Substitutions in a nanobody directed at a PVC group amino acid-binding protein

The starting design is a 126-residue nanobody with no well-defined modelled position on its target, an amino acid-binding protein from the PVC group. Every structure and binding outcome here is computed, not measured.

Target sequence, possibly a single domain: MNNIRQLSVFLENRPGHLGQVCRALAGAGINIVTMTLADTTEFGIIRLIIREWREAKDILERAGFTVKATDVLAIEVADEPGGLEAVLRTAAGAGLSVEYMYAFARGTGNKAMIVICFDDPAAAAAALRTAGAGVISAEEFYSEKQK

Starting design: QVQLQESGGGLVQAGGSLRLSCAASGSLRGVLLMGWYRQAPGKEREFVAGIAPGDILLYADSVKGRFTISRDNAKNTVYLQMNSLKPEDTAVYYCAVRKEEYTLGEGLTRTTKYYWGQGTQVTVSS

The predicted pose of the binder on its target:
Amino acid sequence: MNNIRQLSVFLENRPGHLGQVCRALAGAGINIVTMTLADTTEFGIIRLIIREWREAKDILERAGFTVKATDVLAIEVADEPGGLEAVLRTAAGAGLSVEYMYAFARGTGNKAMIVICFDDPAAAAAALRTAGAGVISAEEFYSEKQK
Amino acid sequence: QVQLQESGGGLVQAGGSLRLSCAASGSLRGVLLMGWYRQAPGKEREFVAGIAPGDILLYADSVKGRFTISRDNAKNTVYLQMNSLKPEDTAVYYCAVRKEEYTLGEGLTRTTKYYWGQGTQVTVSS
Repeated sequence: MNNIRQLSVFLENRPGHLGQVCRALAGAGINIVTMTLADTTEFGIIRLIIREWREAKDILERAGFTVKATDVLAIEVADEPGGLEAVLRTAAGAGLSVEYMYAFARGTGNKAMIVICFDDPAAAAAALRTAGAGVISAEEFYSEKQK
Repeated sequence: QVQLQESGGGLVQAGGSLRLSCAASGSLRGVLLMGWYRQAPGKEREFVAGIAPGDILLYADSVKGRFTISRDNAKNTVYLQMNSLKPEDTAVYYCAVRKEEYTLGEGLTRTTKYYWGQGTQVTVSS
């Protein structure tokens, strides 16, 4: 069972730091699958999903950024009312806690992809798969079909 | 809701040390930062130190090497050990929690909420 690895890049909020992250990765030919920002006026956290996350982490650390890798789950939900609520209800029933989540589209248009950080990613993956939720493996997440 | 209670402030001579504590109660899900800010008279509130997800420690440049932030998860308490204190460290120190909250309505909505303690005075004399 392969969970998705997310990188969390911590930025002091100074002009140009987000651009520096993007340029460092672009200079290495690394594609960002999704990016979200949890920002403040004092500092920011960029959450990145990247196939080459190990190389990306090394590059960003050498550029002076603080970077952490975290296991997250990618879950496909029907783009309809109640889809995400059902996933959250299943997780709550298994005693699992959501730390944060974010959505992105994969380009198909009829499904939503939700990335969720749980307190126990392995237990969450097991419980959600047993309940029939659409947990996506890292291999499937990065498949060439989305390109 | 999150409620924050600071303690440990006081008067200390330059070069001395103080340890601040902040006990948090309420929901601590989705925390982006738990840490400390300070506000000196006539100045704006500024970041001092914080703990981000993954136990990443963040420090303002002015306190690096002198202050250490730590957390006791069993007690939901954050500590700021302040060593080699200087008169310019004199301020009201505020515990802060910043967290994400998610609302399911017509779609997924993310908001960021900030919670502050009442503050504790730290005075460093020459």

Residues are numbered sequentially along each chain, not by an antibody scheme. All substitutions are in the binder, and each trial is made on the running best.

Trial 1 tests I56P in CDR2, and the predicted verdict is a loss. Proline restricts the backbone, but neither design settles on the target, so contacts cannot explain the result.

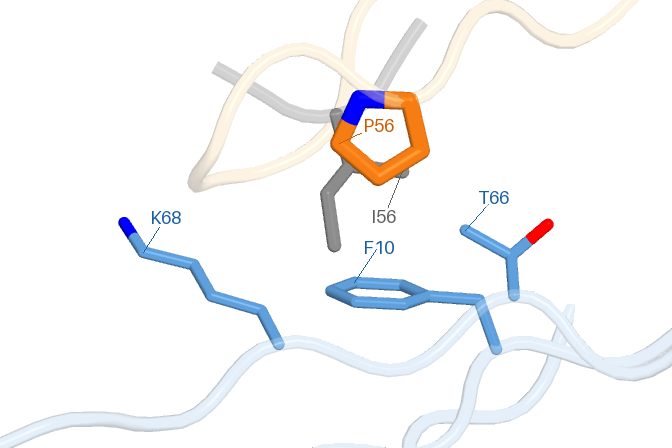
I56P near target Phe10, Thr66 and Lys68, with the old side chain gray, the new one orange and target residues blue. In every panel, a dashed line is a polar contact in that particular model; only those that persist from model to model count as bonds in the text.

In trial 2, introducing L32M in CDR1, L58F in CDR2 and Y102K in CDR3 impairs predicted binding. Two leucines are exchanged for other hydrophobic residues and an aromatic ring for a positive charge. The placement stays uncertain, and the substitutions cannot be judged separately.

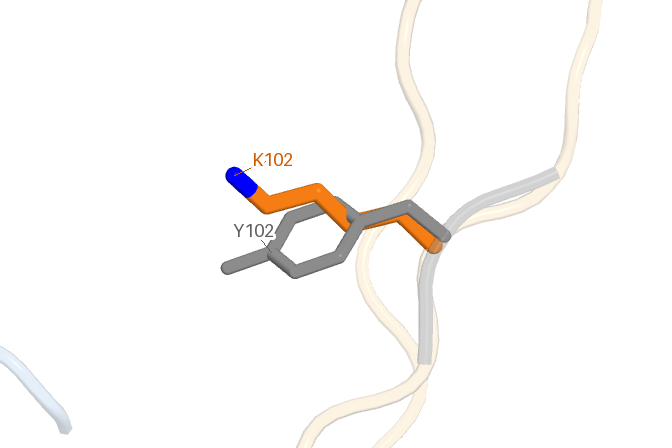
Y102K, with the old binder laid onto the new pose and no target residue close enough to draw.

Trial 3 combines I56K in CDR2 with R98Y and Y102I in CDR3, probably giving a worse binder. Again there is no reliable interface to interpret, and the starting design remains the running best.

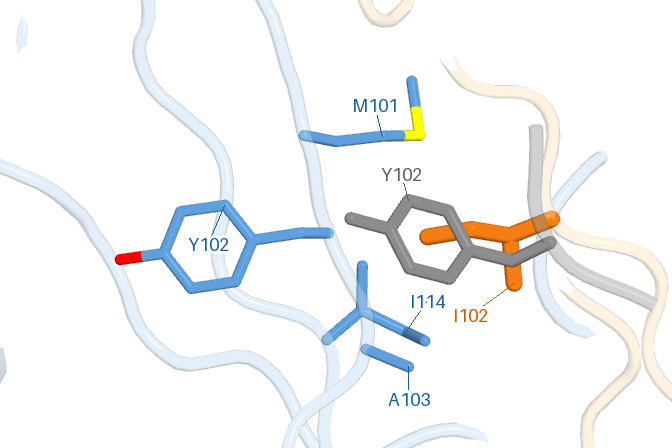
Y102I near target Met101, Tyr102, Ala103 and Ile114, with the old binder laid onto the new pose.

The G54F variant of trial 4 should bind far more tightly than the running best. The binder now takes a defined pose, with Phe54 of CDR2 resting against target Ser8 and Lys68. Glycine offers no side chain, whereas the ring can cover these strand residues, including the hydrocarbon part of the lysine, and this plausibly anchors the loop. G54F is carried forward.

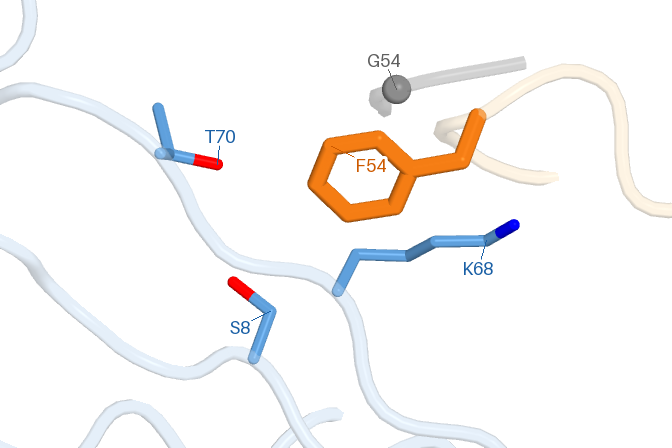
G54F beside target Ser8, Lys68 and Thr70.

Versus the new running best, trial 5, with R29S in CDR1, A52T in CDR2 and T112I in CDR3, is predicted to bind worse. Binder Arg29 lies against target Ser97 and forms a salt bridge with Glu99, while serine only grazes that stretch. Thr52 keeps the alanine's contact with target Phe43, and Ile112 loses the threonine's faint contact with target Asp39. The lost salt bridge may contribute, but it is not tested alone.

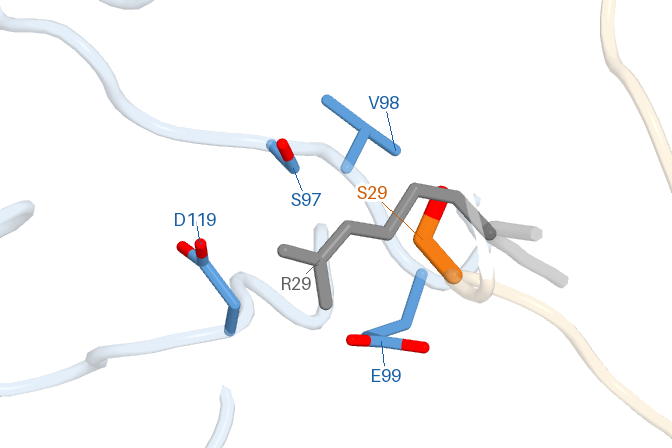
R29S beside target Ser97, Val98, Glu99 and Asp119.

Trial 6 makes the substitutions R29S, A52T and D55G, and the predicted outcome is a steep decline. The defined pose disappears, and with it the contacts of binder Arg29 and Ala52. Binder Asp55 has no consistent target contact to lose, so any harm from glycine is probably indirect, perhaps through a looser CDR2.

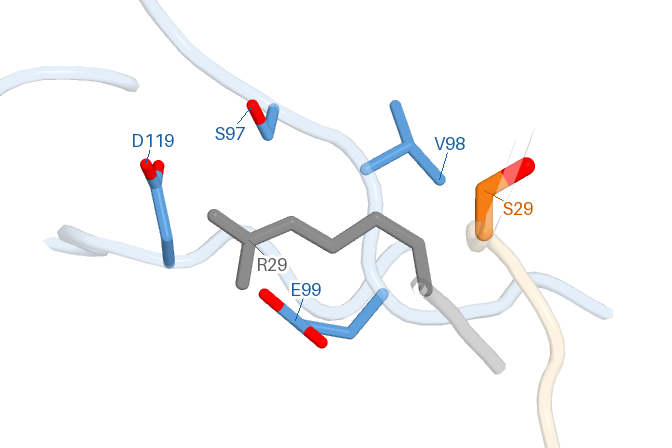
R29S shown with target Ser97, Val98, Glu99 and Asp119.

Trial 7 tests P53S in CDR2, with a loss as the predicted verdict. Binder Pro53 sits against target Phe43 and Ile45, whereas serine only brushes Ile45. In this background, the small polar side chain appears to cover the hydrophobic patch less well.

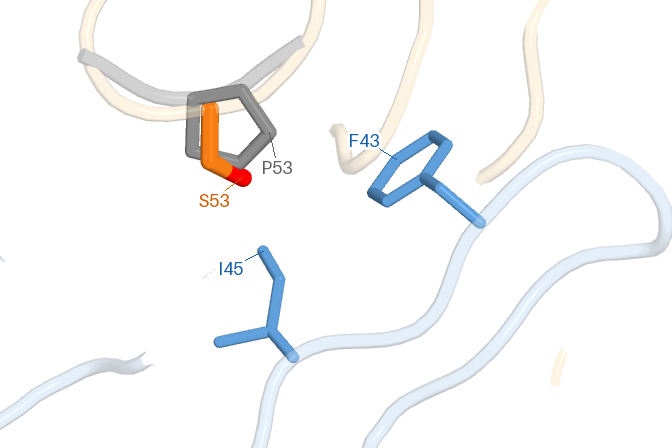
P53S beside target Phe43 and Ile45.

When introduced in trial 8, L32S severely impairs predicted binding. Binder Leu32 in CDR1 rests on target Ala38 and Thr40, but serine makes no lasting contact and the pose shifts. Binder Arg29 loses target Ser97 and Glu99, and binder Gly30 loses its backbone pairing with Glu99. New contacts, from binder Phe54, Lys64 and Gly107 to target Cys117, Glu12 and Asp79 respectively, do not compensate. The leucine's hydrophobic bulk probably helps hold the pose.

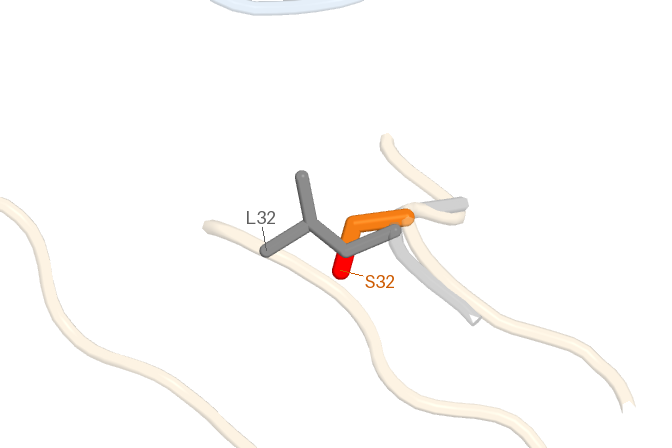
L32S, with the old binder laid onto the new pose and no target residue within drawing range.

Trial 9 isolates T112I, probably a neutral change. Both side chains make only marginal contact with target Asp39, and binder Arg29 gains some packing against target Glu99. The substitution is not kept, and it seems unlikely to explain trial 5 on its own.

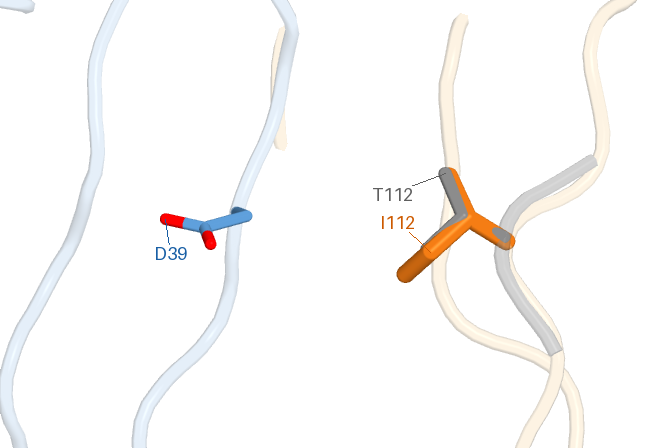
T112I beside target Asp39.

The trial 10 variant, carrying G30N, L58M and E100Y, should bind far less tightly than the running best. Beforehand, binder Gly30 hydrogen bonds through its backbone to target Glu99, binder Leu58 lies against target Phe10 and Phe43, and binder Glu100 in CDR3 forms a salt bridge with target Arg47. The variant has no settled pose. Tyrosine cannot replace the negative charge, and asparagine may disturb a backbone shape suited to glycine, but the effects are not separable.

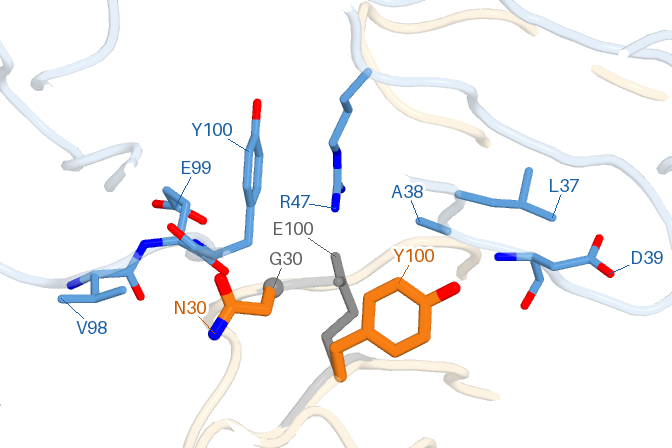
G30N and E100Y near target Asp39, Arg47, Glu99 and Tyr100, with the variant laid onto the earlier pose.

Versus the running best, the CDR3 substitutions E100D, L104Y and L108H of trial 11 are predicted to bind far worse. Binder Leu104 normally meets helix residues Leu84, Glu85 and Leu88 of the target, and binder Leu108 meets target Leu84 and Met101. The variant cannot be placed reliably. Rings with polar groups may fit this largely hydrophobic surface poorly, and the shorter aspartate may fall short of target Arg47.

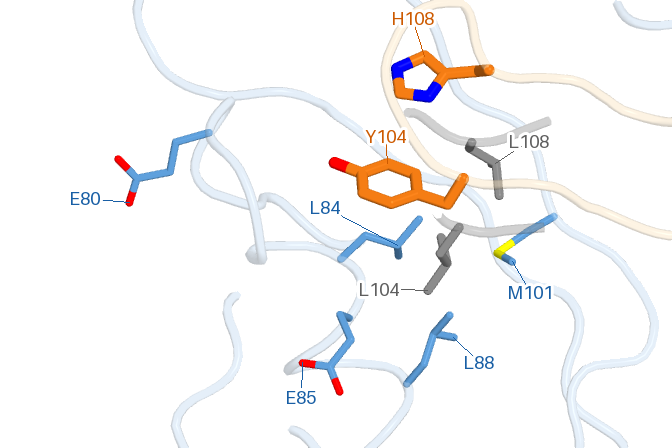
L104Y and L108H near target Leu84, Glu85, Leu88 and Met101, with the variant laid onto the earlier pose.

Trial 12 makes the substitutions R29F, L58I and R110P, and predicted binding declines sharply. Binder Phe29 spreads over target Ser97, Val98, Glu99 and Asp119 but cannot form a salt bridge. Binder Ile58 keeps target Phe43 and loses Phe10. In CDR3, Pro110 gives up the arginine's hydrogen bond to the backbone of target Leu37, although it also removes a positive charge close to target Arg47. Binder Leu108 gains target Ala103 and Ile114, while Gly30 loses its hydrogen bonding to target Glu99 and Leu32 loses target Thr40. The scattered losses apparently outweigh the added packing.

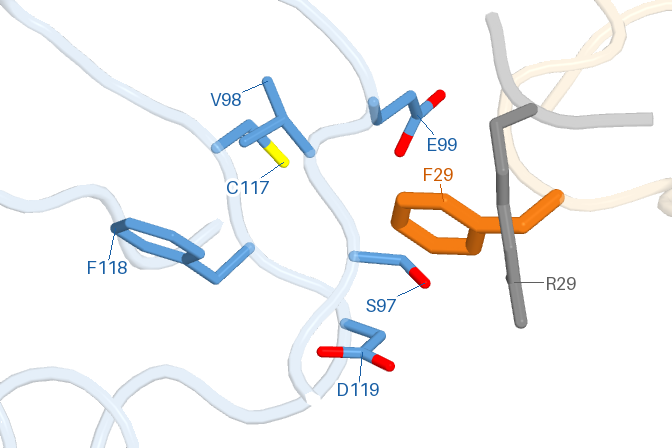
R29F beside target Ser97, Val98, Glu99 and Asp119.

Trial 13 tests R29S, P53S and R98H, and the predicted verdict is a gain. The substituted sites do not explain it: Ser29 gives up the salt bridge with target Glu99, Ser53 leaves target Phe43 and Ile45, and His98 in CDR3 rests on target Thr40 as arginine does. The new contacts lie elsewhere. Binder Tyr37, in the framework, hydrogen bonds to target Thr41, binder Tyr114 lies against the same residue, and binder Thr112 hydrogen bonds to the backbone of target Asp39. The combination may seat the binder better around this loop. No single substitution can take the credit, and since P53S alone lowers predicted binding, its effect may depend on context. All three are carried forward.

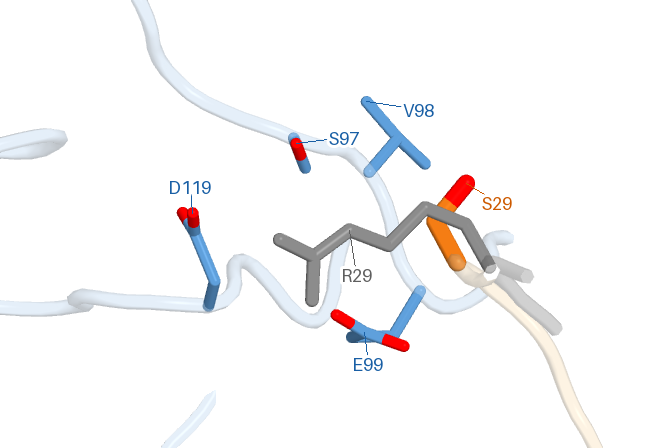
R29S near target Ser97, Val98, Glu99 and Asp119.

When introduced in trial 14, T112N impairs predicted binding. Asparagine preserves the hydrogen bond to the backbone of target Asp39, but binder Tyr37 and Tyr114 both lose target Thr41. The shape of the side chain may therefore matter for seating neighbouring residues in this background.

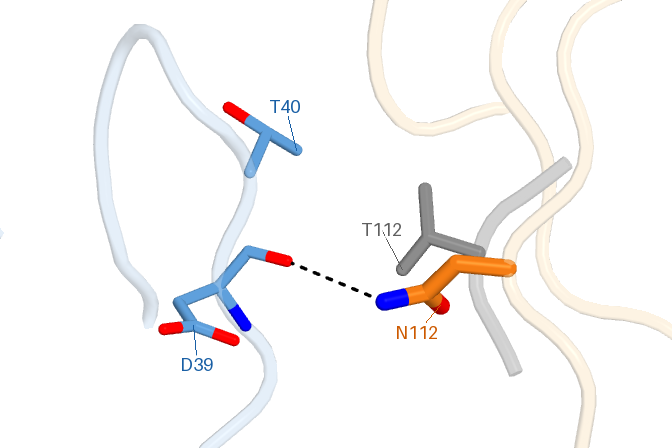
T112N beside target Asp39 and Thr40.

Trial 15 combines L33I in CDR1 with A52S and T112L, probably giving a worse binder. Binder Ile33 and Ser52 keep target Phe43, Ile33 adds target Glu42, and binder Phe54 gains target Val9, Ile45 and Thr66. However, Leu112 loses the hydrogen bond to target Asp39, binder Tyr37 loses target Thr41 and Glu42, and binder Tyr114 loses Thr41. As in trial 14, the decline accompanies a weaker hold on this loop.

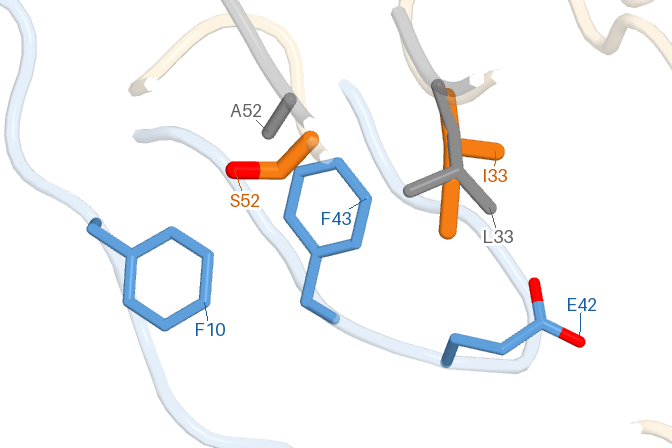
L33I and A52S near target Phe10, Glu42 and Phe43.

The best design overall is that of trial 13, carrying R29S, P53S, G54F and R98H. It has a confidently modelled interface and is predicted to bind far better than the starting design.

Final design: QVQLQESGGGLVQAGGSLRLSCAASGSLSGVLLMGWYRQAPGKEREFVAGIASFDILLYADSVKGRFTISRDNAKNTVYLQMNSLKPEDTAVYYCAVHKEEYTLGEGLTRTTKYYWGQGTQVTVSS

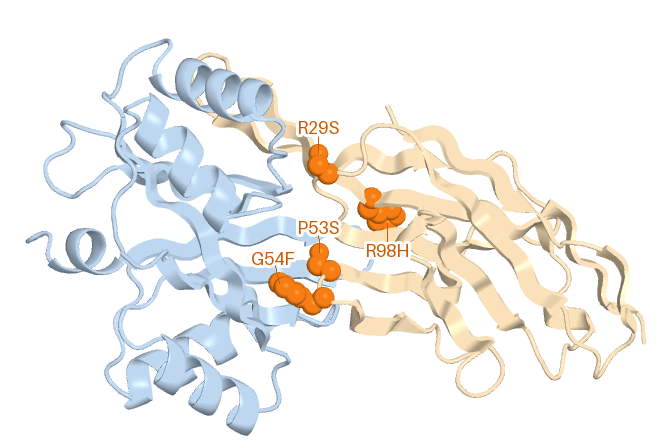
The final complex, with the target pale blue, the binder pale orange and side chains that differ from the start as orange spheres.

The predictions favor a binder with broad hydrophobic coverage of this target. The clearest single-residue evidence supports phenylalanine at binder position 54, against target Ser8 and Lys68, and leucine at 32, against target Thr40. Binder Leu33, Ala52 and Leu58 surround target Phe43, and binder Ile56 covers target Phe10. In CDR3, Leu104 meets target Leu84 and Glu85, while Tyr102 and Leu108 gather around target Met101. These latter positions are supported mainly by modelled contacts and combined substitutions.

The favored polar contacts join binder Glu100 to target Arg47, binder Arg110 to target Asp39, and the backbone of binder Gly30 to target Glu99. Around target residues 39 to 42, the predictions favor threonine at binder position 112, together with Tyr37, Phe47, His98 and Tyr114. A salt bridge from binder position 29 is dispensable in the final combination. The predictions argue against a small polar residue at binder position 32, against altering Glu100 together with Gly30 and Leu58 or with the CDR3 leucines, and against substitutions that add packing elsewhere at the cost of the contacts with target Thr41 or the backbone bonding to target Glu99.